# Reading Side-Chain Changes in a Nanobody

The target is a JAB domain-containing protein from Bradymonadales.

Target: MSASLHRVDERWTPALLAELSTWVSAAYPEEGCGLVLQSEDGSWRFHPCENVADRYHALDPEMYPRTARDFYMIDPMEFVRVDERGEHLAAIVHSHPDVGDYFSAEDVAAATFPRDSEEEALEPIYPDTDYLVVSVRKGQADGATLFRFLEEQGGFEGVRRFEAPELHRGEAALKGSAEAVS

Starting nanobody, numbered sequentially along the chain: DVQLVESGGGLVQPGGSLRLSCAASGFIFSPSSMSWFRQAPGKEREFIGAIYLLASRAYYAVSEKGRFTISRDNSKNTLYLQMNSLRPEDTAVYYCAATPRLGGPRRSSDFQYWGQGTLVTVSS

In silico complex, binder last:
């Protein structure tokens, strides 16, 4: 595909953004996380995930020294189920409480194959998967940046930013769904 | 309840080939990463390479590029190591390891689950 780096993907719908931002904001002051999955018919859905960092930290704090306040872990069974359903992992979503929607060195490390030195070229583990980082301040999503590995840049770049109004615009649909369940 | 069991080790002549298997069993098979390590007598455990769940390819330590191939068969819950052009310095116990950690783990300390190892001896 001759991709335009400025092309807008319409599958980032108001309902999807509201669902994911509501989910990760509820984790505040911890990092929230989840997956954006593409079905066989090309449609996208948000799959909320538990941040299991605290469970592994409690099990073995030497092996898992970070907690959910500044780290996220998704249970590997979530990825097994994606594979079993034949879905594509369109994006991995996580939130940064109180520090903004940047892609940290730790985020880069989690998204790339290991290197022996910083002089070696970065290589993404999931070259067709984007990373959405949601800034959450005082329990409210106030922005999100979509990061993509760009070969010509040799790294992850922010290719689209969602402002707070855009993240919240679809919230009426979520309230309708919650009322229907109760 | 996770078990990793390596097999396929043995004696092989220099220049030969060997295929190792690592069968995973228990209530959860598919960790985010599965890896091969080896440990020669008197040396520290050495990373060979890894397969990360949903990744498009395996990752190899720079020193092992070209001779070893790692693959994974999710339907059989099995990780493989194909070793070609074997040399006496490849003599070691080969270990399978696994971790739920996302990203690119490659140090022994990054992996929670380990097999007991299978011995490979390269000698005439």
């Amino acid at each position: 595909m001759s991709a335009s780096l400025h092309r807008v993907d319409e599958r980032w719908t108001p309902a999807l953004l509201a669902e994911l931002s509501t989910w990760v904001s509820a984790a505040y002051p911890e990092e929230g996380c989840g997956l954006v999955l593409q079905s066989e018919d090309g449609s996208w859905r948000f799959h909320p995930c538990e941040n299991v960092a605290d469970r592994y930290h409690a099990l073995d704090p030497e092996m898992y020294p970070r907690t959910a306040r500044d780290f996220y872990m998704i249970d590997p069974m979530e990825f097994v189920r994606v594979d079993e359903r034949g879905e594509h992992l369109a994006a991995i979503v996580h939130s940064h409480p109180d520090v903004g929607d940047y892609f940290s060195a730790e985020d880069v490390a989690a998204a790339t194959f290991p290197r022996d030195s910083e002089e070696e070229a970065l290589e993404p583990i999931y070259p067709d998967t984007d990373y959405l980082v949601v800034s959450v301040r005082k329990g409210q999503a106030d922005g999100a940046t979509l990061f993509r590995f760009l070969e010509e840049q040799g790294g992850f770049e922010g290719v689209r930013r969602f402002e707070a109004p855009e993240l919240h615009r679809g919230e009426a649909a979520l309230k309708g769904s919650a009322e229907a369940v109760s | 309840d996770v078990q990793l069991v390596e097999s396929g080790g043995g004696l092989v002549q220099p220049g030969g080939s060997l295929r190792l298997s690592c069968a995973a069993s228990g209530f959860i098979f598919s960790p985010s990463s599965m890896s091969w390590f080896r440990q020669a007598p008197g040396k520290e455990r050495e990373f060979i390479g890894a397969i990360y769940l949903l990744a498009s390819r395996a990752y190899y330590a720079v020193s092992e590029k070209g001779r070893f191939t790692i693959s994974r068969d999710n339907s059989k819950n099995t990780l493989y190591l194909q070793m070609n052009s074997l040399r006496p310095e490849d003599t070691a116990v080969y270990y399978c390891a696994a971790t739920p950690r996302l990203g690119g783990p490659r140090r022994s300390s990054d992996f929670q689950y380990w097999g007991q190892g299978t011995l490979v001896t390269v000698s005439s």

All structures and binding effects described here are computed, not measured.

## 1. G103D

Basically, G103D pushes predicted binding nowhere. It adds a negative charge to the binder's CDR3, but neither version docks convincingly, so there are no contacts to compare. The start remains the running best.

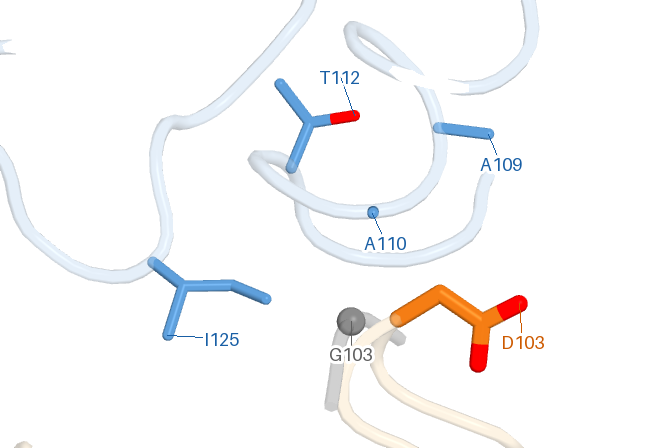
G103D near target Ala109, Ala110 and Ile125, with the old side chain gray, the new one orange and target residues blue. Each close-up shows one of several predicted models, with close polar atoms joined by dashes; some don't hold up in repeat predictions, and the text doesn't count them.

## 2. Y59K

Y59K in the binder: predicted to be on par with the running best. Trading a CDR2 aromatic ring for a flexible, positive side chain leaves the binding mode unresolved, and the change is dropped.

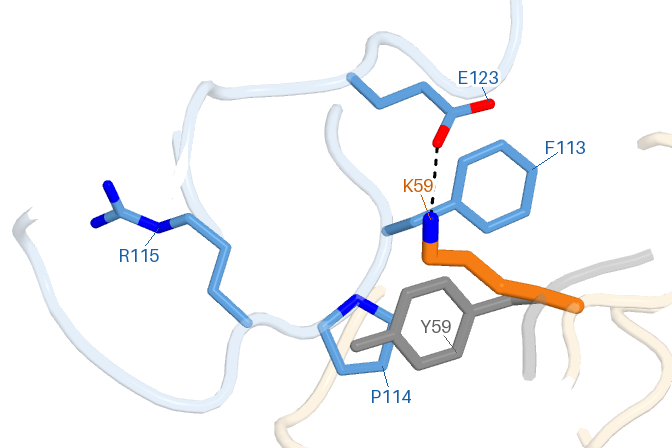
Y59K with target Phe113, Pro114 and Glu123.

## 3. P31A/S56D

Summary for P31A/S56D: a large predicted improvement. The nanobody now takes up a well-defined position, with Ala31 in CDR1 against the target's helical Pro76 and Met77. Asp56 in CDR2 finds no lasting partner. Removing a rigid proline may let CDR1 settle onto the helix, but neither change is tested alone. Both carry forward.

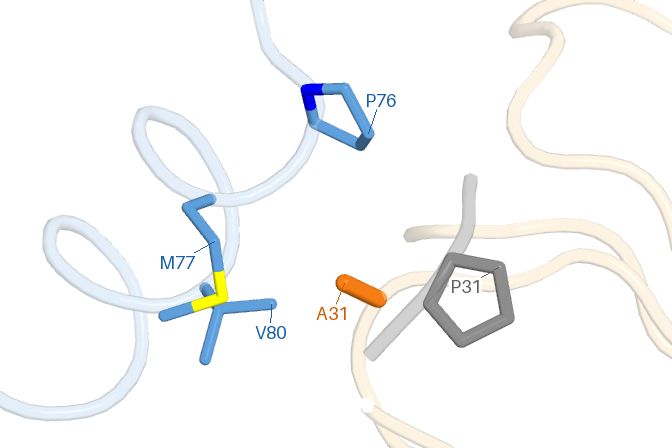
P31A with target Pro76, Met77 and Val80.

## 4. I28T

I28T, when placed in the running best, favorably shifts predicted binding. This CDR1 residue rests on target Met77 both before and after, so its own contact explains little. Elsewhere, binder Phe47, Tyr52 and Leu53 gain contacts with target Phe113, Ile125 and Phe79, respectively. Binder Tyr52 leaves target Pro114, while binder Ala55 and Arg57 leave Phe113. The smaller, more polar threonine may let the interface reseat, and it is kept.

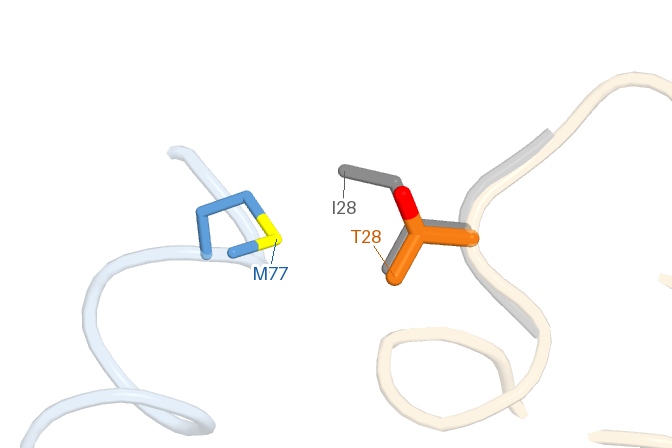
I28T with target Met77.

## 5. A55S/G103K

If I had to sum up the prediction for A55S/G103K, it'd be much worse. Binder Ala55 only grazes target Ile125 and Tyr126, and serine holds no steady contact. Binder Gly103 hydrogen-bonds through its backbone to Tyr126, whereas lysine lies against target Ala109 and Ala110. CDR3's Pro100 and Arg106 also lose contacts, suggesting a displaced loop. Neither change is kept.

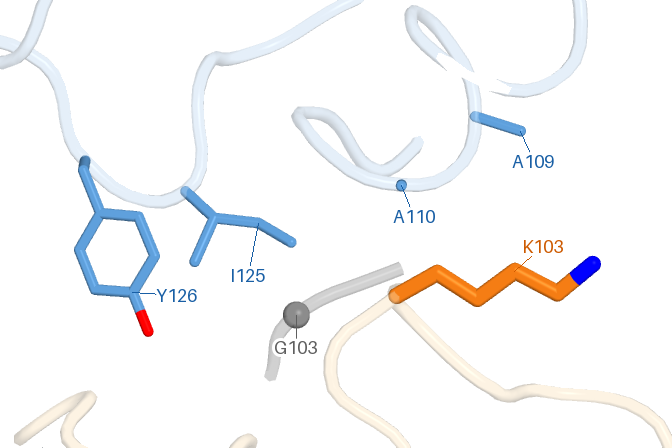
G103K with target Ala109, Ala110 and Tyr126.

## 6. L53V/Y59H

Basically, L53V/Y59H pushes predicted binding sharply downward. In CDR2, the shorter Val53 retains target Pro76 and the backbone hydrogen bond to Tyr126 but no longer reaches Phe79. Binder His59 stays on target Phe113, trading Glu123 and Ile125 for packing on Pro114 and a hydrogen bond to its backbone. Other contacts rearrange too. Poorer hydrophobic coverage at either site could be responsible, and the pair is dropped.

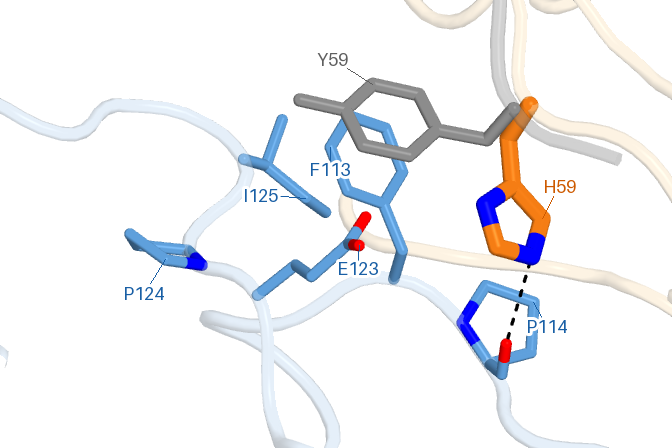
Y59H with target Phe113, Pro114, Glu123 and Ile125.

## 7. S109D

S109D in the binder: a poorer predicted binder than the running best. Either CDR3 side chain merely brushes target Met63, so direct contact doesn't explain the loss. Packing shifts elsewhere, with some contacts gained but binder Phe47, Leu53 and Tyr59 leaving target Phe113, Phe79 and Glu123, respectively. Serine stays.

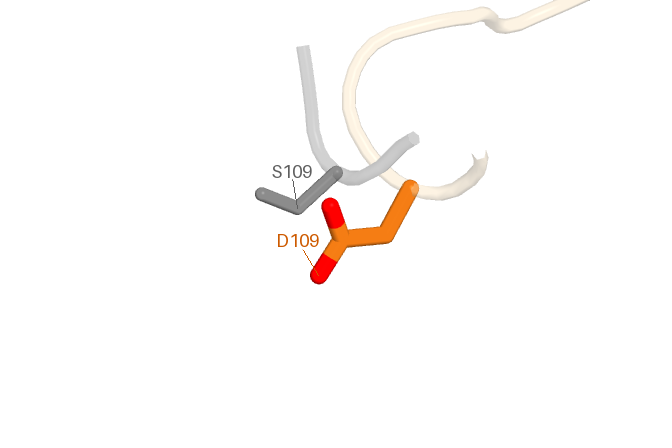
S109D, with no target residue close enough to draw.

## 8. R101H/G103D

Summary for R101H/G103D: a large predicted setback. In the running best, Arg101 lies against target Tyr64 and hydrogen-bonds to the Met63 backbone, while binder Gly103 bonds to target Tyr126. The mutant has no reliable docked arrangement and is discarded. G103D looks neutral in mutant 1, but there it has no defined interface to disturb.

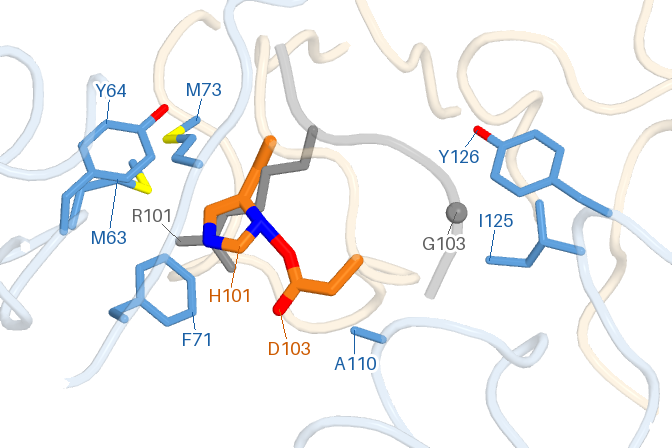
R101H/G103D with target Met63, Tyr64, Ala110 and Tyr126.

## 9. S109Y

S109Y, when placed in the running best, leaves predicted binding about where it was. Like serine, the much larger tyrosine only skims target Met63. This peripheral position seems to tolerate bulk better than negative charge. The change is not kept.

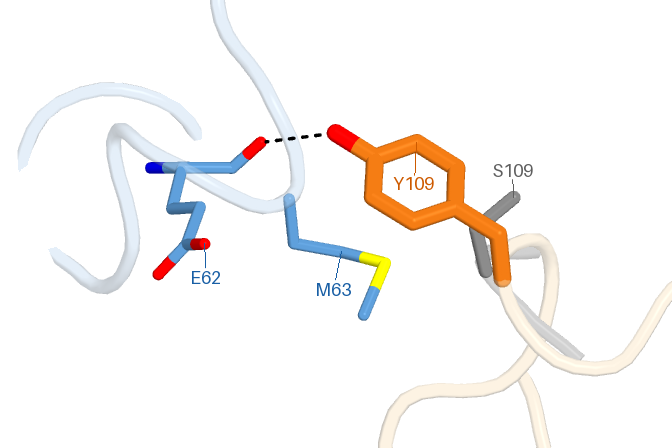
S109Y with target Glu62 and Met63.

## 10. R101I/Q112V

If I had to sum up R101I/Q112V, it'd be far worse in the model. Binder Ile101 loses arginine's hydrogen bond to target Met63 and scarcely reaches Tyr64. Val112, also in CDR3, sits against both target residues but cannot reproduce glutamine's hydrogen bond to Tyr64. Nonpolar packing appears a poor substitute for these polar links, and the pair is dropped.

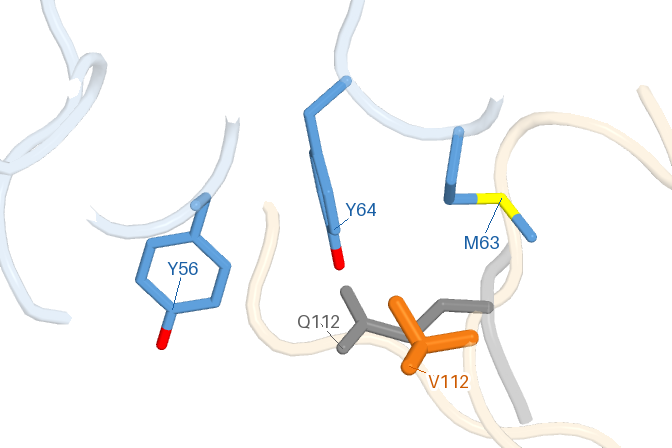
Q112V with target Tyr56, Met63 and Tyr64.

## 11. Y59F

Basically, Y59F pushes predicted binding upward. The CDR2 ring lies against target Phe113, Glu123 and Ile125 with or without its hydroxyl, so the contacts offer no clear explanation. Phenylalanine may avoid the cost of partly burying a polar group against this strand surface. Y59F joins the running best.

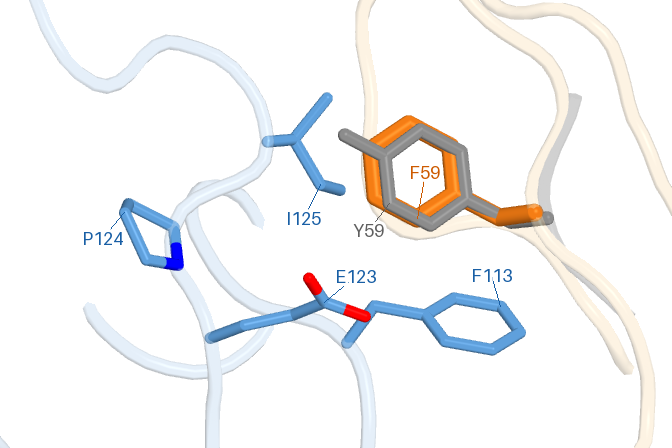
Y59F with target Phe113, Glu123 and Ile125.

## 12. R101L/R106Y

R101L/R106Y in the binder: expected to bind less well than the running best. In CDR3, Leu101 keeps target Tyr64 and adds Met73. Binder Tyr106 keeps target Pro114 and hydrogen-bonds to Glu119, but gives up Phe113. Losing that packing, or two positive charges facing an acidic target, may outweigh the gains. Both arginines stay.

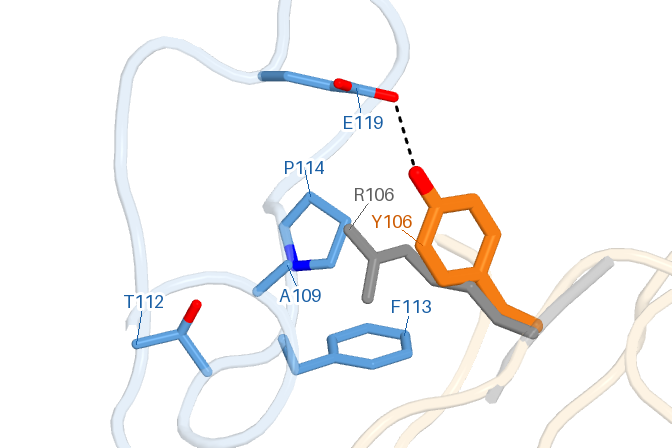
R106Y with target Phe113, Pro114 and Glu119.

## 13. A31W/R106V

Summary for A31W/R106V: a severe computed setback. Beforehand, binder Ala31 meets target Pro76, and binder Arg106 spans target Phe113 and Pro114. Afterward, the nanobody cannot be placed with confidence. Tryptophan may crowd the helix, valine may fall short of the strand, or both. The mutant is discarded.

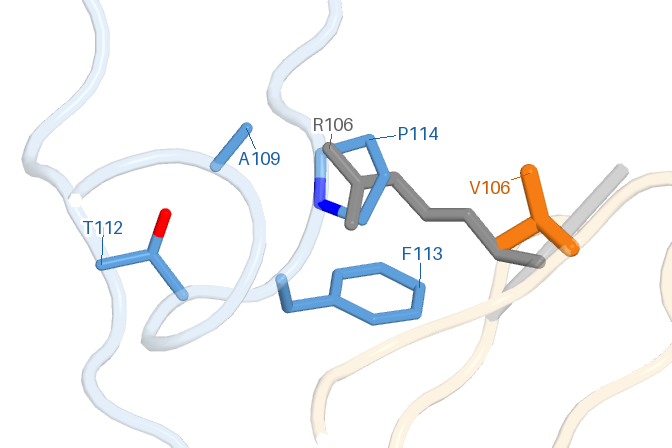
R106V with target Thr112, Phe113 and Pro114.

## 14. G103E

G103E, when placed in the running best, shifts predicted binding very unfavorably. Glutamate touches target Ala110, and the backbone hydrogen bond to Tyr126 disappears. This single change isolates binder position 103, where a side chain probably keeps the backbone from approaching its partner. Glycine stays.

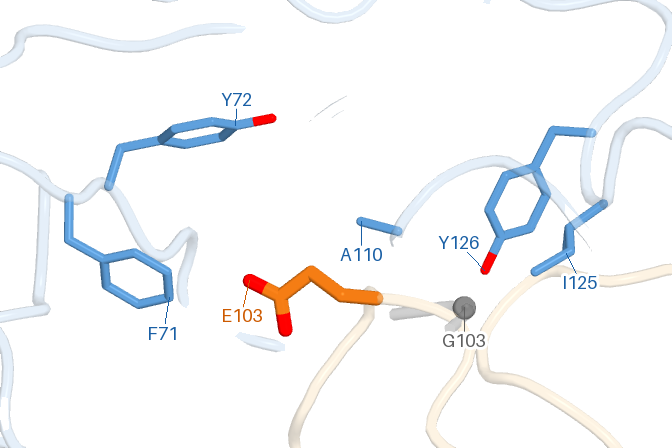
G103E with target Ala110, Ile125 and Tyr126.

## 15. Q112R

If I had to sum up the prediction for Q112R in a word, it'd be neutral. The binder's glutamine both rests on and hydrogen-bonds to target Tyr64. Arginine instead reaches target Met63 and forms a salt bridge with Asp60. The exchange seems roughly even, so glutamine stays.

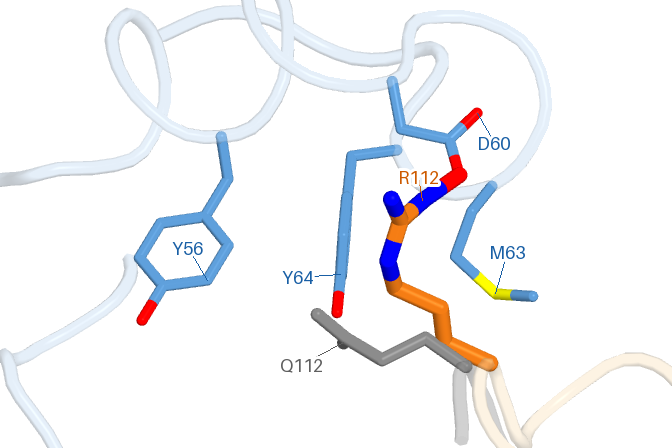
Q112R with target Asp60, Met63 and Tyr64.

## 16. G103Y

Basically, G103Y pushes modelled binding steeply downward. Tyrosine meets target Ala110, and binder Gly104 gains a backbone-to-backbone hydrogen bond there. However, target Tyr126 loses both its bond to binder position 103 and its packing with binder Leu102. Since aromatic and charged replacements fare alike, glycine's small size or flexibility is probably what matters. The change is dropped.

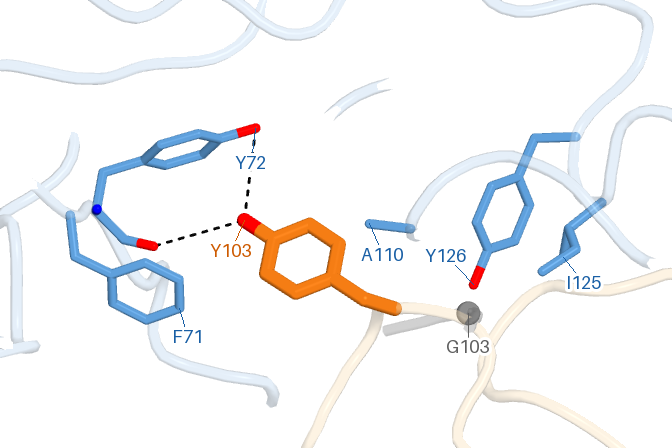
G103Y with target Ala110, Ile125 and Tyr126.

## 17. S30V/L54Y

S30V/L54Y in the binder: predicted to be level with the running best. Val30 in CDR1 settles on target Val80, which serine hardly reaches. Tyr54 in CDR2 keeps leucine's contact with target Phe79, adds Val82, Asp83, Leu89 and Tyr126, and hydrogen-bonds to the Leu89 backbone. Binder Ala31 and Ala55 also gain contacts, but Thr28 and Pro100 lose target Met77 and Pro76, respectively, perhaps offsetting the benefit. Neither change is kept.

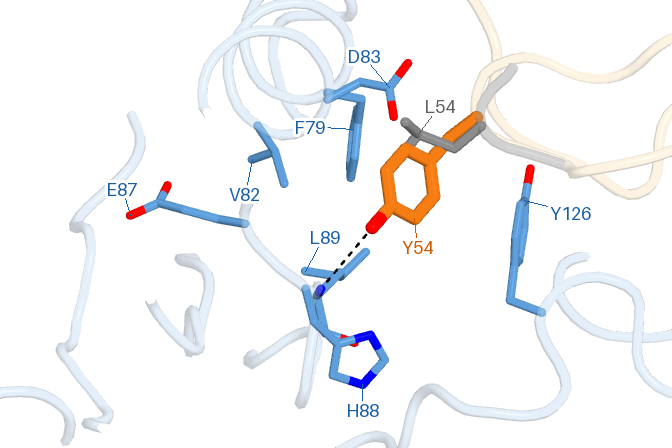
L54Y with target Phe79, Asp83, Leu89 and Tyr126.

## What this target wants

The best design overall carries I28T/P31A/S56D/Y59F and is predicted to bind far better than the start, with a confidently modelled interface.

Final nanobody: DVQLVESGGGLVQPGGSLRLSCAASGFTFSASSMSWFRQAPGKEREFIGAIYLLADRAFYAVSEKGRFTISRDNSKNTLYLQMNSLRPEDTAVYYCAATPRLGGPRRSSDFQYWGQGTLVTVSS

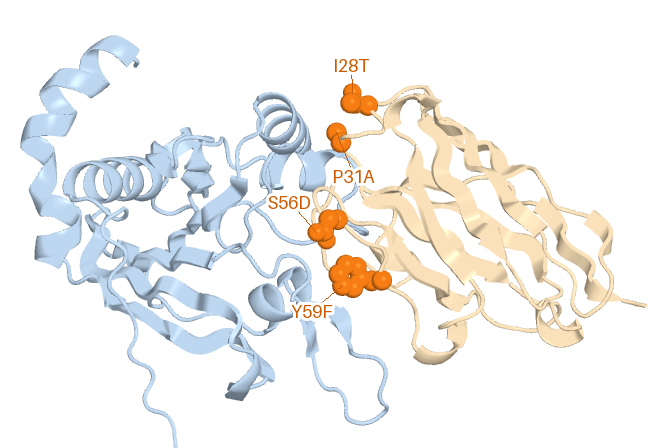
The final complex, with the target pale blue, the binder pale orange and side chains that differ from the start as orange spheres.

Along the target's Pro76, Met77 and Phe79 helix, the predictions favor compact binder residues, Thr28 and Ala31, alongside hydrophobic Leu53 and Leu54. Around target Phe113 and Ile125 they favor the binder's aromatic Phe47, Tyr52 and Phe59, with phenylalanine preferred to tyrosine at 59. Binder Arg57 and Lys65 add salt bridges to target Glu123 and Asp116, though their contributions are untested.

In CDR3, the clearest preference is for Gly103, whose backbone bonds to target Tyr126 while binder Leu102 packs against it. The predictions also favor keeping binder Arg101 on target Tyr64 and binder Arg106 on target Phe113 and Pro114, though that evidence comes from paired changes. Binder position 112 accepts glutamine or arginine, both long and polar.

The predictions disfavor side chains at binder position 103, aspartate at 109, and the paired replacement of Leu53 and Tyr59 with smaller residues. They give no net reward for the extra contacts of Val30 and Tyr54, so touching more of this target is not enough by itself.